Reshaping a minibinder along a strand of a GNAT acetyltransferase

The surface this binder covers is an exposed strand edge, with hydrophobic and aromatic side chains along its flanks. It belongs to a GNAT family acetyltransferase from Clostridium, and the sequence here may be just one domain of that protein. Every structure and every verdict on binding below is computed, not measured.

The target sequence is: MVFKLEYLDENYAREICSWKYNDEYSVYNYPEWEVISKQNWAITVEEKRKNEFVAVINKCFGLYGYIRFNNNYTRGSFF

The 91-residue starting binder is: MKLTFDEFVDFAFEKAREAIKEAVKKGEKSIRKRVYGYDEKRGVNGLLEFVLILPDFTDEDIEAFMKLKEKLKEKLKNKASSATIKGISVQ

A model of the two together, with the target as the first chain:
């Protein structure tokens, strides 16, 4: 299995937000994209995706998720 | 002092490995793992967050994921270096 990092574009972001858990885990399902987009959740904002997210992609099986880096407590980069 | 940037990424990926192994052992299908870094001298806090599905993850799949560590270090260093050189603040 080979993983790579790619830009988390809107299609990938929508897919991650659409992942549905069944049974007792359904409480972890995201609200509809339109709702969270109006609330400016970071994953829905292109500038945040460009600067704070990378998609984790498998060449054969597609999107596996993301890695997010964030320094909300300062305006600087790490270090 | 806590960690350098490279050491923080190393530490965060080891924490992700541990979380993935535990989730697989418990039969869980996904993880969300947050790892925080702190530098008291600079008042800087950093966060690396891993959100992953784990369809039939084996030890080989975990090690394949761990190979992303160096790629992430390179991507983040290039972004930070560019910002510093140009005097751009990262929000």
């Amino acid at each position: 299995m080979v993983f790579k990092l790619e830009y988390l574009d809107e299609n990938y972001a929508r897919e991650i937000c659409s992942w549905k858990y069944n049974d007792e885990y359904s409480v972890y399902n995201y609200p509809e994209w339109e709702v969270i987009s109006k609330q400016n959740w970071a994953i829905t904002v292109e500038e945040k995706r460009k600067n704070e997210f990378v998609a984790v992609i498998n060449k054969c099986f597609g999107l596996y998720g993301y890695i997010r880096f964030n320094n909300n407590y300062t305006r600087g980069s790490f270090f | 002092m806590k960690l350098t940037f490279d050491e923080f990424v190393d530490f965060a990926f080891e924490k992700a490995r541990e979380a993935i192994k535990e989730a697989v052992k418990k039969g869980e299908k996904s993880i969300r793992k947050r790892v925080y870094g702190y530098d008291e001298k600079r008042g800087v806090n950093g966060l690396l967050e891993f959100v992953l599905i784990l369809p039939d993850f084996t030890d080989e799949d975990i090690e394949a994921f761990m190979k992303l560590k160096e790629k992430l270090k390179e991507k983040l260093k290039n972004k930070a270096s560019s910002a510093t050189i140009k005097g751009i603040s990262v929000q």

In the starting model, the binder's second strand pairs with the target's strand, through backbone hydrogen bonds from binder Leu47, Glu49, Val51 and Ile53 to target Asn70, Arg68, Tyr66 and Tyr64, respectively. The binder's second helix lies against target Phe3, Leu5 and their neighbors. Each round makes substitutions in the binder and compares the result with the baseline, the best design up to that point.

Round 1. What does Leu48→Trp do in the pairing strand? Prediction: no real change. Leucine packs against target Phe69. The larger tryptophan keeps that contact, reaches target Ile67 and hydrogen bonds to target Asn71. However, the binder shifts on the target and its Lys79 loses a hydrogen bond, which may offset the additions. The baseline stays.

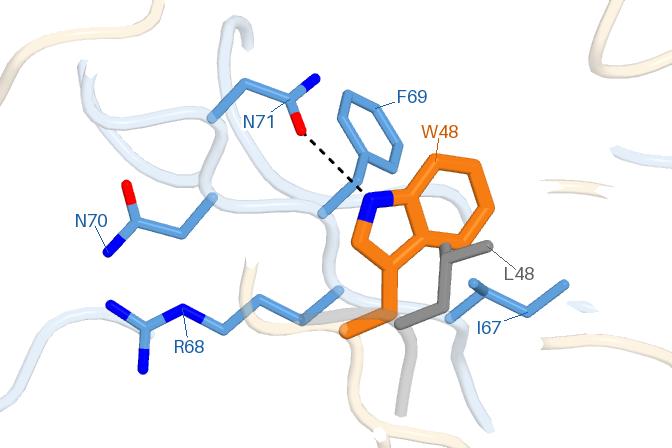
Leu48→Trp beside target Ile67, Phe69 and Asn71, with the old side chain in gray, the new one in orange and target residues in blue. Throughout, dashed lines are the polar contacts of just the one model drawn; the text follows the consensus of the predictions, so the two can differ.

Round 2. How does Phe57→Trp fare in the loop after that strand? Prediction: level with the baseline, so it is not kept. Both rings rest on target Phe3 and Tyr64. The pose shifts and the binder's second helix trades some contacts for others, but the bigger ring finds no new partner.

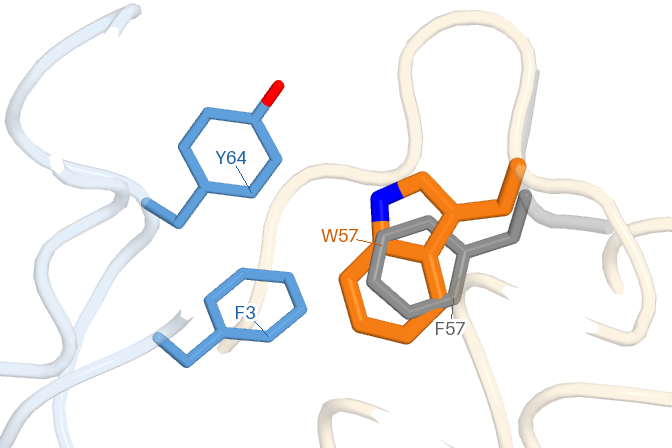
Phe57→Trp with target Phe3 and Tyr64.

Round 3. What about Val44→Glu/Pro55→Lys, at opposite ends of the pairing strand? Prediction: neither gain nor loss. Binder position 44 swaps packing on target Thr74 for a hydrogen bond to target Asn71. Lys55 only grazes target Tyr64, where proline sat snugly, and the pose moves. Trading this packing for a polar contact seems an even exchange, and the pair is dropped.

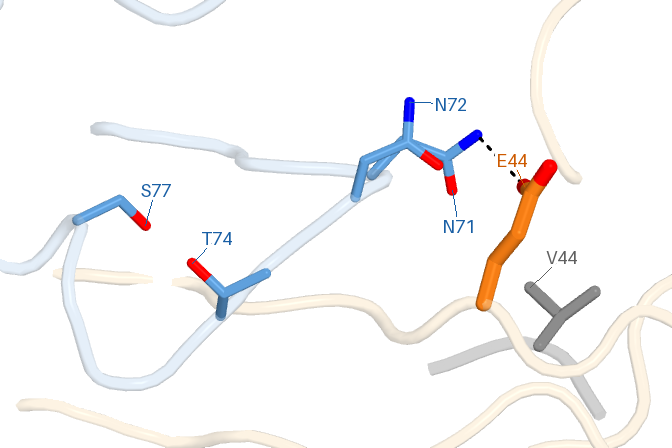
Val44→Glu near target Asn71, Asn72 and Thr74.

Round 4. Does Asp39→Pro, in the binder's first strand, matter? Prediction: binding is about as likely as before. The aspartate has no lasting contact with the target, and proline merely brushes target Tyr73. The position probably lies too far out to count for much, and the starting design remains the baseline.

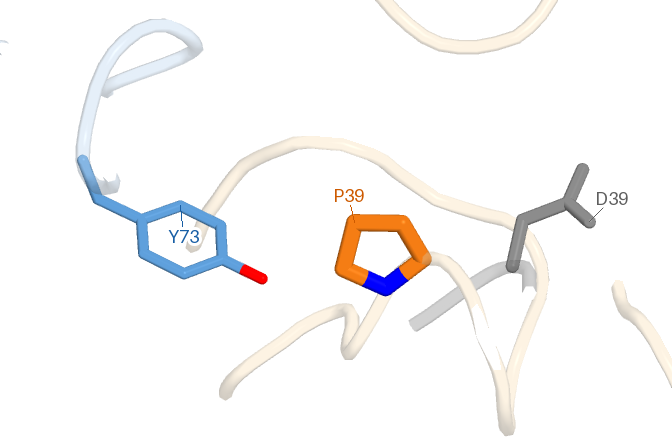
Asp39→Pro near target Tyr73, with the old binder laid onto the new pose.

Round 5. What follows from Ser30→Ala/Leu72→Lys, in the first strand and second helix? Prediction: a large loss, and the pair is rejected. The model can no longer place the binder with confidence, so there are no new contacts to read. In the baseline, binder Ser30 hardly meets target Tyr21, while Leu72 packs on target Leu5. A charge pushed into that hydrophobic contact is the likelier cause, although the lysine is not tested alone.

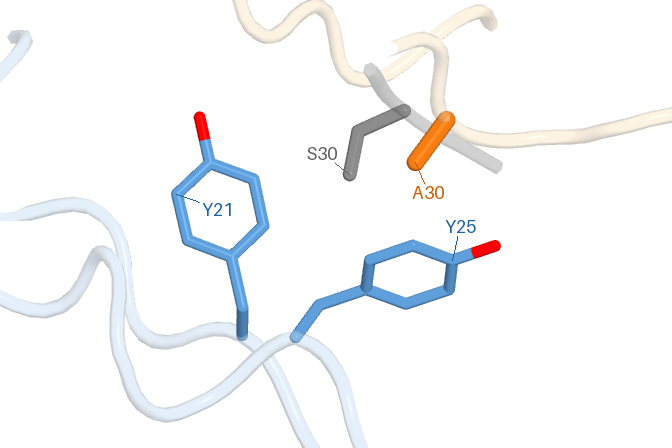
Ser30→Ala with target Tyr21 and Tyr25.

Round 6. How do the smaller side chains of Leu47→Val/Phe57→Leu compare? Prediction: a tie, leaving the baseline in place. Valine, a natural strand former, keeps the backbone bond to target Asn70 and adds packing on that residue and on target Tyr73 and Phe78. Leu57 holds on to target Tyr64 but exchanges target Phe3 for Met1. Position 57 apparently need not be aromatic, at least in this combination.

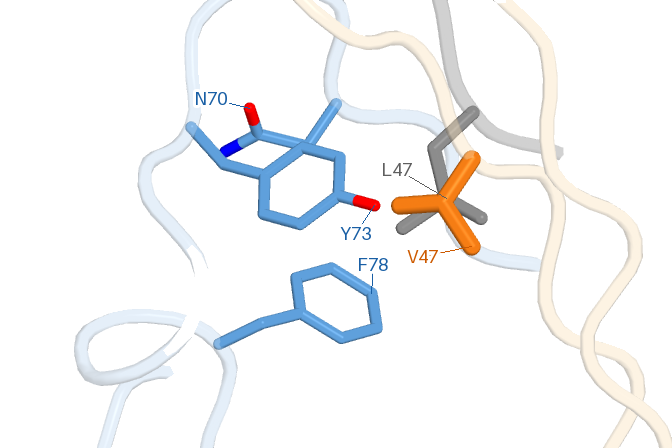
Leu47→Val among target Asn70, Tyr73 and Phe78.

Round 7. What happens with Gly46→Phe in the pairing strand? Prediction: the variant comes out ahead. Glycine, with no side chain, only skims target Asn70, whereas phenylalanine packs against target Phe69 and Asn71. Next door, binder Asn45 gains backbone hydrogen bonds with target Asn72 and Tyr73, while binder Lys79 loses its bond to the backbone of target Lys50.

The ring probably helps in two ways: it covers an aromatic patch, and it replaces a flexible residue with one better suited to a strand, letting the pairing run further. Phe46 becomes part of the baseline.

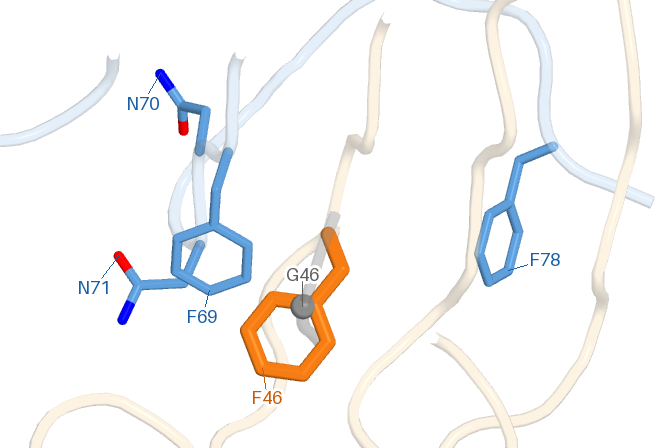
Gly46→Phe with target Phe69, Asn70 and Asn71.

Round 8. On this baseline, what does Ser30→Ala/Leu47→Val do? Prediction: essentially nothing, and neither is kept. Alanine rests on target Tyr21 as serine now does. Valine adds packing on target Asn70 and Phe78, while binder Glu49 stops packing on target Tyr66. That Ala30 is tolerated here strengthens the suspicion that Lys72 caused the loss in round 5.

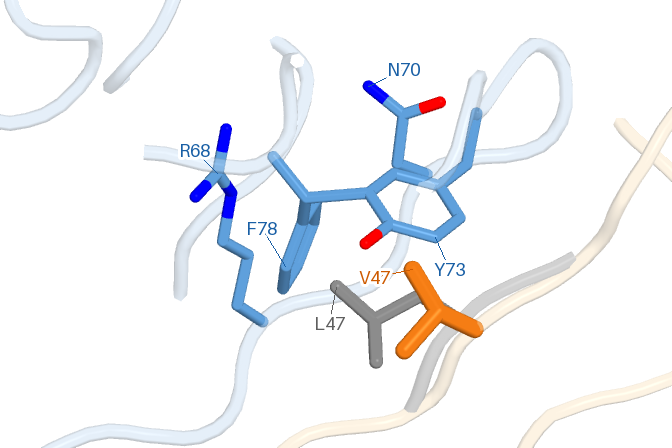
Leu47→Val with target Arg68, Asn70, Tyr73 and Phe78.

Round 9. And Arg32→Thr/Leu47→Val, one in each strand? Prediction: on a par with the baseline, which stands. Binder Arg32 is only in glancing contact with target Tyr28, Tyr30 and Tyr66, and the short threonine just brushes Tyr28, so there seems little to lose. Valine makes its familiar extra contacts, while some packing on target Tyr66, Ile67 and Val56 slips away elsewhere.

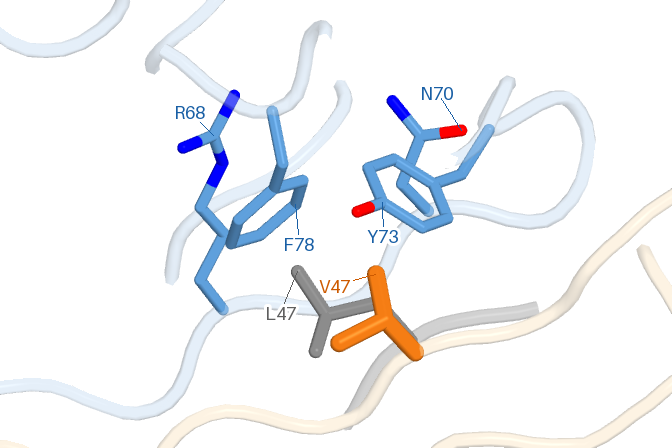
Leu47→Val shown against target Asn70, Tyr73 and Phe78.

Round 10. What is the effect of Tyr38→Ile/Phe50→Tyr, again one per strand? Prediction: affinity is expected to stay about the same. Neither residue at binder position 38 steadily touches the target. At position 50, tyrosine packs on target Ile67 just as phenylalanine does, suggesting that the ring does the work and the hydroxyl is simply accommodated. The pair is left behind.

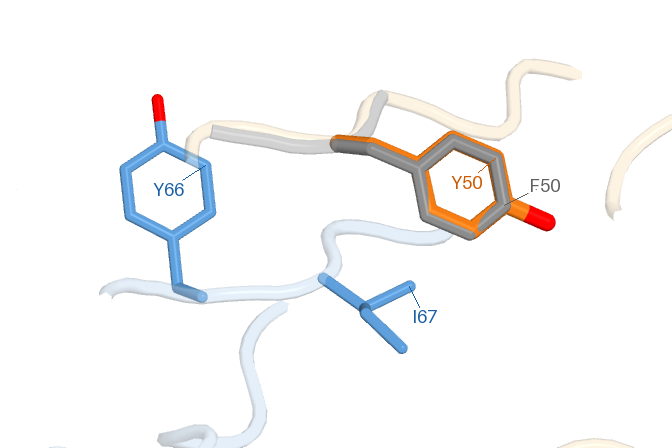
Phe50→Tyr beside target Tyr66 and Ile67.

Round 11. How does Val44→Glu/Phe46→Tyr play out at the start of the pairing strand? Prediction: another draw, with no change of baseline. Tyr46 covers target Phe69 and Asn71 as phenylalanine does, so either ring appears to serve. Binder position 44 lies only loosely against target Asn71, whether it is valine or glutamate.

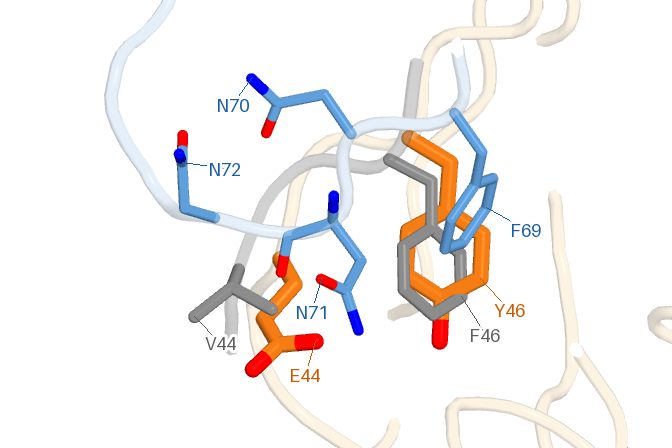
Phe46→Tyr and Val44→Glu near target Phe69, Asn71 and Asn72.

Round 12. What comes of Phe13→Met/Glu49→Trp, in the first helix and the pairing strand? Prediction: the design falls behind and is discarded. Binder Glu49 hydrogen bonds to target Tyr66 and packs against it. Tryptophan gives up both interactions and leans on target Arg68, with the backbone pairing intact. Met13 loses the faint contact that phenylalanine has with target Ile67.

An acid plausibly suits a spot between a tyrosine hydroxyl and an arginine better than a bulky ring does. The methionine could also disturb the binder's own core, however, and this round cannot separate the two.

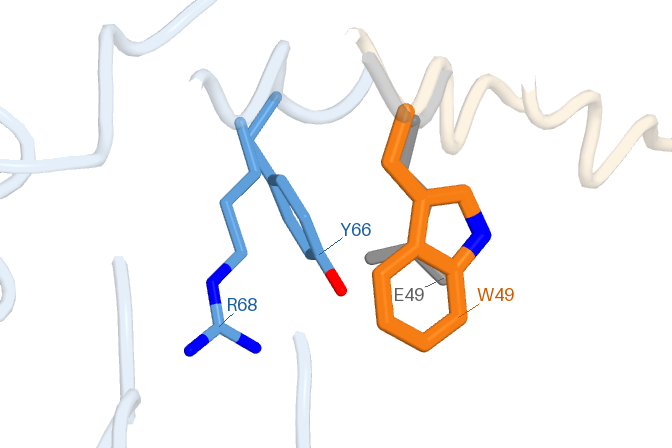
Glu49→Trp with target Tyr66 and Arg68.

Round 13. What does Ile53→Pro do toward the end of the pairing strand? Prediction: far less likely to bind, and not kept. Proline still packs on target Trp19 and Tyr64, but the backbone-to-backbone pairing with Tyr64 changes, though a hydrogen bond to that residue remains. Further along, binder Glu49 lets go of target Tyr66, and binder Asn45 loses its backbone bond with target Asn72. Proline has no amide hydrogen to donate and restricts the backbone, so it probably distorts the strand well beyond its own position.

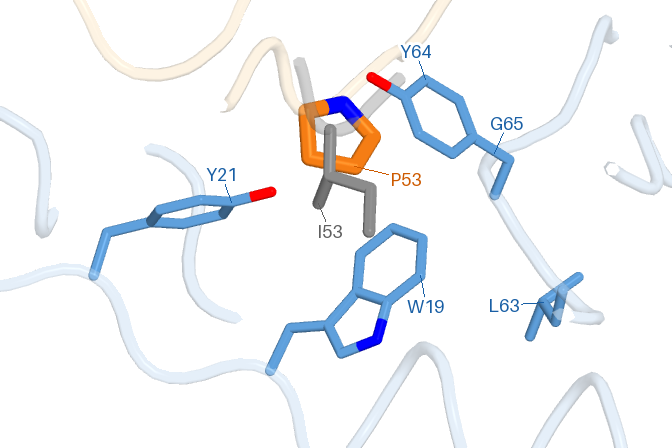
Ile53→Pro with target Trp19, Tyr64 and Gly65.

Round 14. What about Phe65→Val/Leu76→Trp, both in the second helix? Prediction: a gain. Val65 keeps contact with target Phe3 but no longer reaches target Ile67. At position 76, leucine packs only on target Phe69, whereas tryptophan spreads across target Val54, Arg68 and Phe69. Elsewhere, binder Arg42 gains a hydrogen bond to the backbone of target Asn71, binder Glu28 leaves target Tyr25, and binder Arg34 comes close to the like-charged target Arg68.

The broad indole filling more of the surface is an appealing explanation, but the smaller valine may also help the helix settle. The credit belongs to the pair, and both join Phe46 in the baseline.

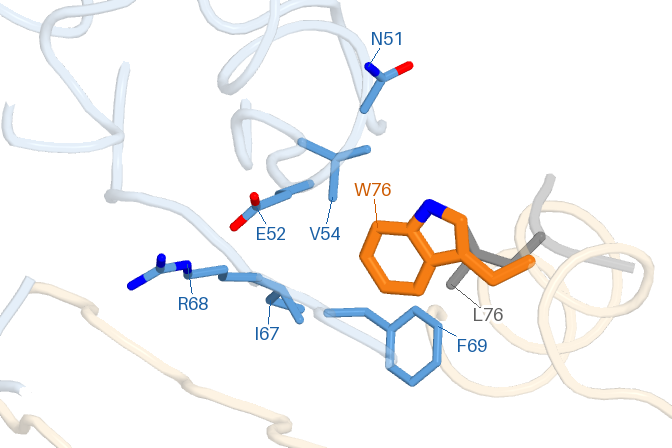
Leu76→Trp with target Val54, Arg68 and Phe69.

Round 15. What does Leu47→Val do by itself? Prediction: no appreciable difference. Leucine now packs on target Arg68 and Tyr73. Valine keeps Tyr73 and the backbone bond, and trades Arg68 for packing on target Asn70 and Phe78. Binder Glu49 also loses its salt bridge to target Arg68. The two side chains look like equivalent solutions, and leucine stays.

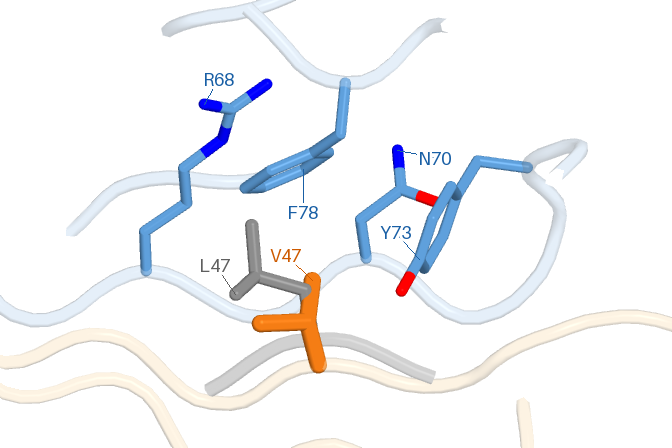
Leu47→Val amid target Arg68, Asn70, Tyr73 and Phe78.

Round 16. How does Ser30→Ala/Ile53→Pro fare on this baseline? Prediction: well behind, so the baseline holds. Ala30 preserves the packing on target Tyr21. Pro53 again alters the backbone pairing with target Tyr64, and this time loses contact with target Trp19 too. Since proline alone brings a large predicted loss in round 13, it is the probable cause.

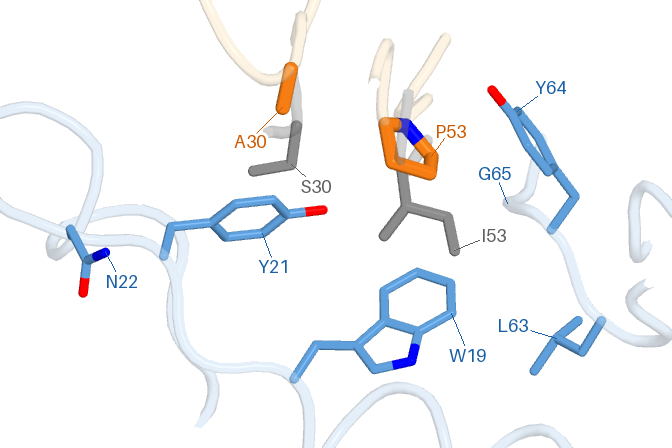
Ile53→Pro and Ser30→Ala near target Trp19, Tyr21 and Tyr64.

Round 17. Where does Ser30→Ala/Leu47→Val land with Val65 and Trp76 present? Prediction: roughly even, and it is not adopted. Alanine stays on target Tyr21, and valine repeats its exchange of target Arg68 for Asn70 and Phe78. Binder Arg34 moves away from target Arg68, but binder Glu49 loses its salt bridge to that arginine, so relief from repulsion may be cancelled by lost attraction.

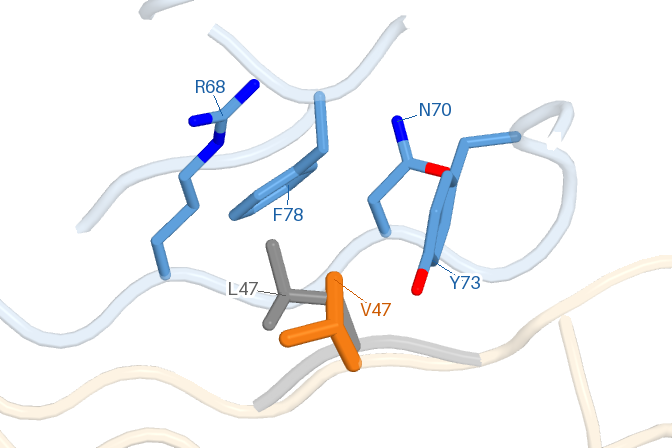
Leu47→Val next to target Arg68, Asn70 and Phe78.

Round 18. What results from Lys29→Glu/Ile53→Pro, in a loop and the pairing strand? Prediction: expected to reduce affinity sharply, and rejected. Binder Lys29 has no stable target contact, and glutamate only grazes target Tyr21, Asn22 and Tyr25. Pro53 packs on target Trp19 and Tyr64 but again changes the backbone pairing, and binder Arg42 and Val44 lose contacts at the far end of the strand. The loss appears even with Trp19 still covered, which points to proline's backbone as the problem.

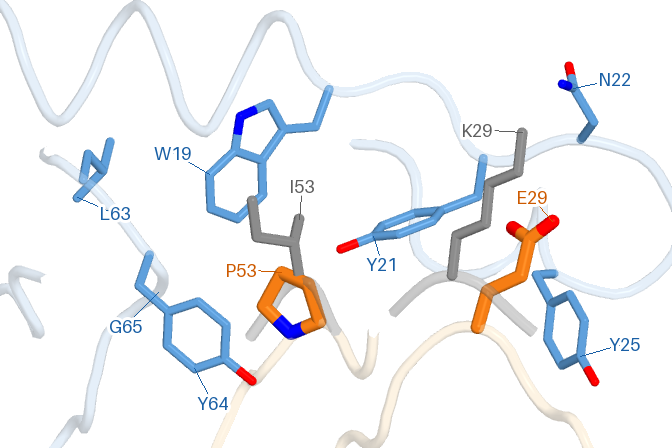
Ile53→Pro and Lys29→Glu with target Trp19, Tyr21, Tyr25 and Tyr64.

The best design overall is the one from round 14, carrying Gly46→Phe/Phe65→Val/Leu76→Trp. It comes out ahead of the start in the prediction, with a confidently modelled interface.

Its sequence is: MKLTFDEFVDFAFEKAREAIKEAVKKGEKSIRKRVYGYDEKRGVNFLLEFVLILPDFTDEDIEAVMKLKEKLKEKWKNKASSATIKGISVQ

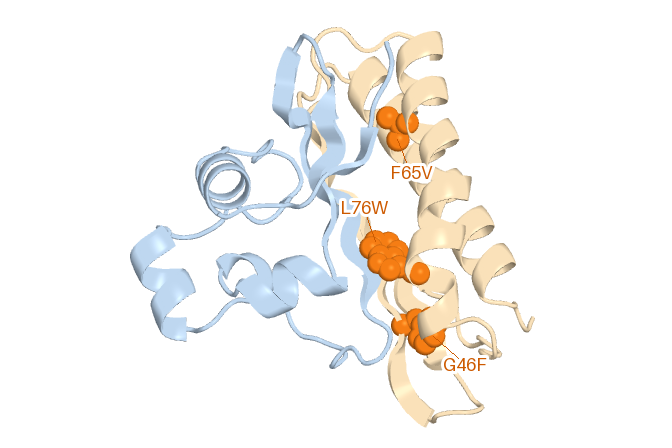
The whole final complex, with the target in pale blue, the binder in pale orange and the side chains that differ from the start as orange spheres.

So what does this target want? The predictions favor, first, an unbroken partner strand, with binder positions 45, 47, 49, 51 and 53 pairing along the target from Tyr73 to Tyr64. Isoleucine at 53 maintains that pairing while packing on target Trp19 and Tyr64. Proline there is the clearest thing to avoid.

They also favor generous cover around target Phe69: phenylalanine or tyrosine at binder position 46, leucine at 48, and tryptophan at 76 together with valine at 65. The helix face toward target Phe3, Leu5 and Val56 is best kept hydrophobic, with lysine at binder position 72 a likely liability. Glutamate at binder position 49 suits target Tyr66 and Arg68, and tryptophan there is suspect, though it is only tried alongside another substitution.

Other binder positions look permissive: leucine or valine at 47, either ring tried at 50, and phenylalanine, tryptophan or leucine at 57. Extra bulk at 48 or 57 and the substitutions tried at peripheral positions 38, 39 and 44 bring no predicted gain, so a new contact alone is no guarantee of a better design.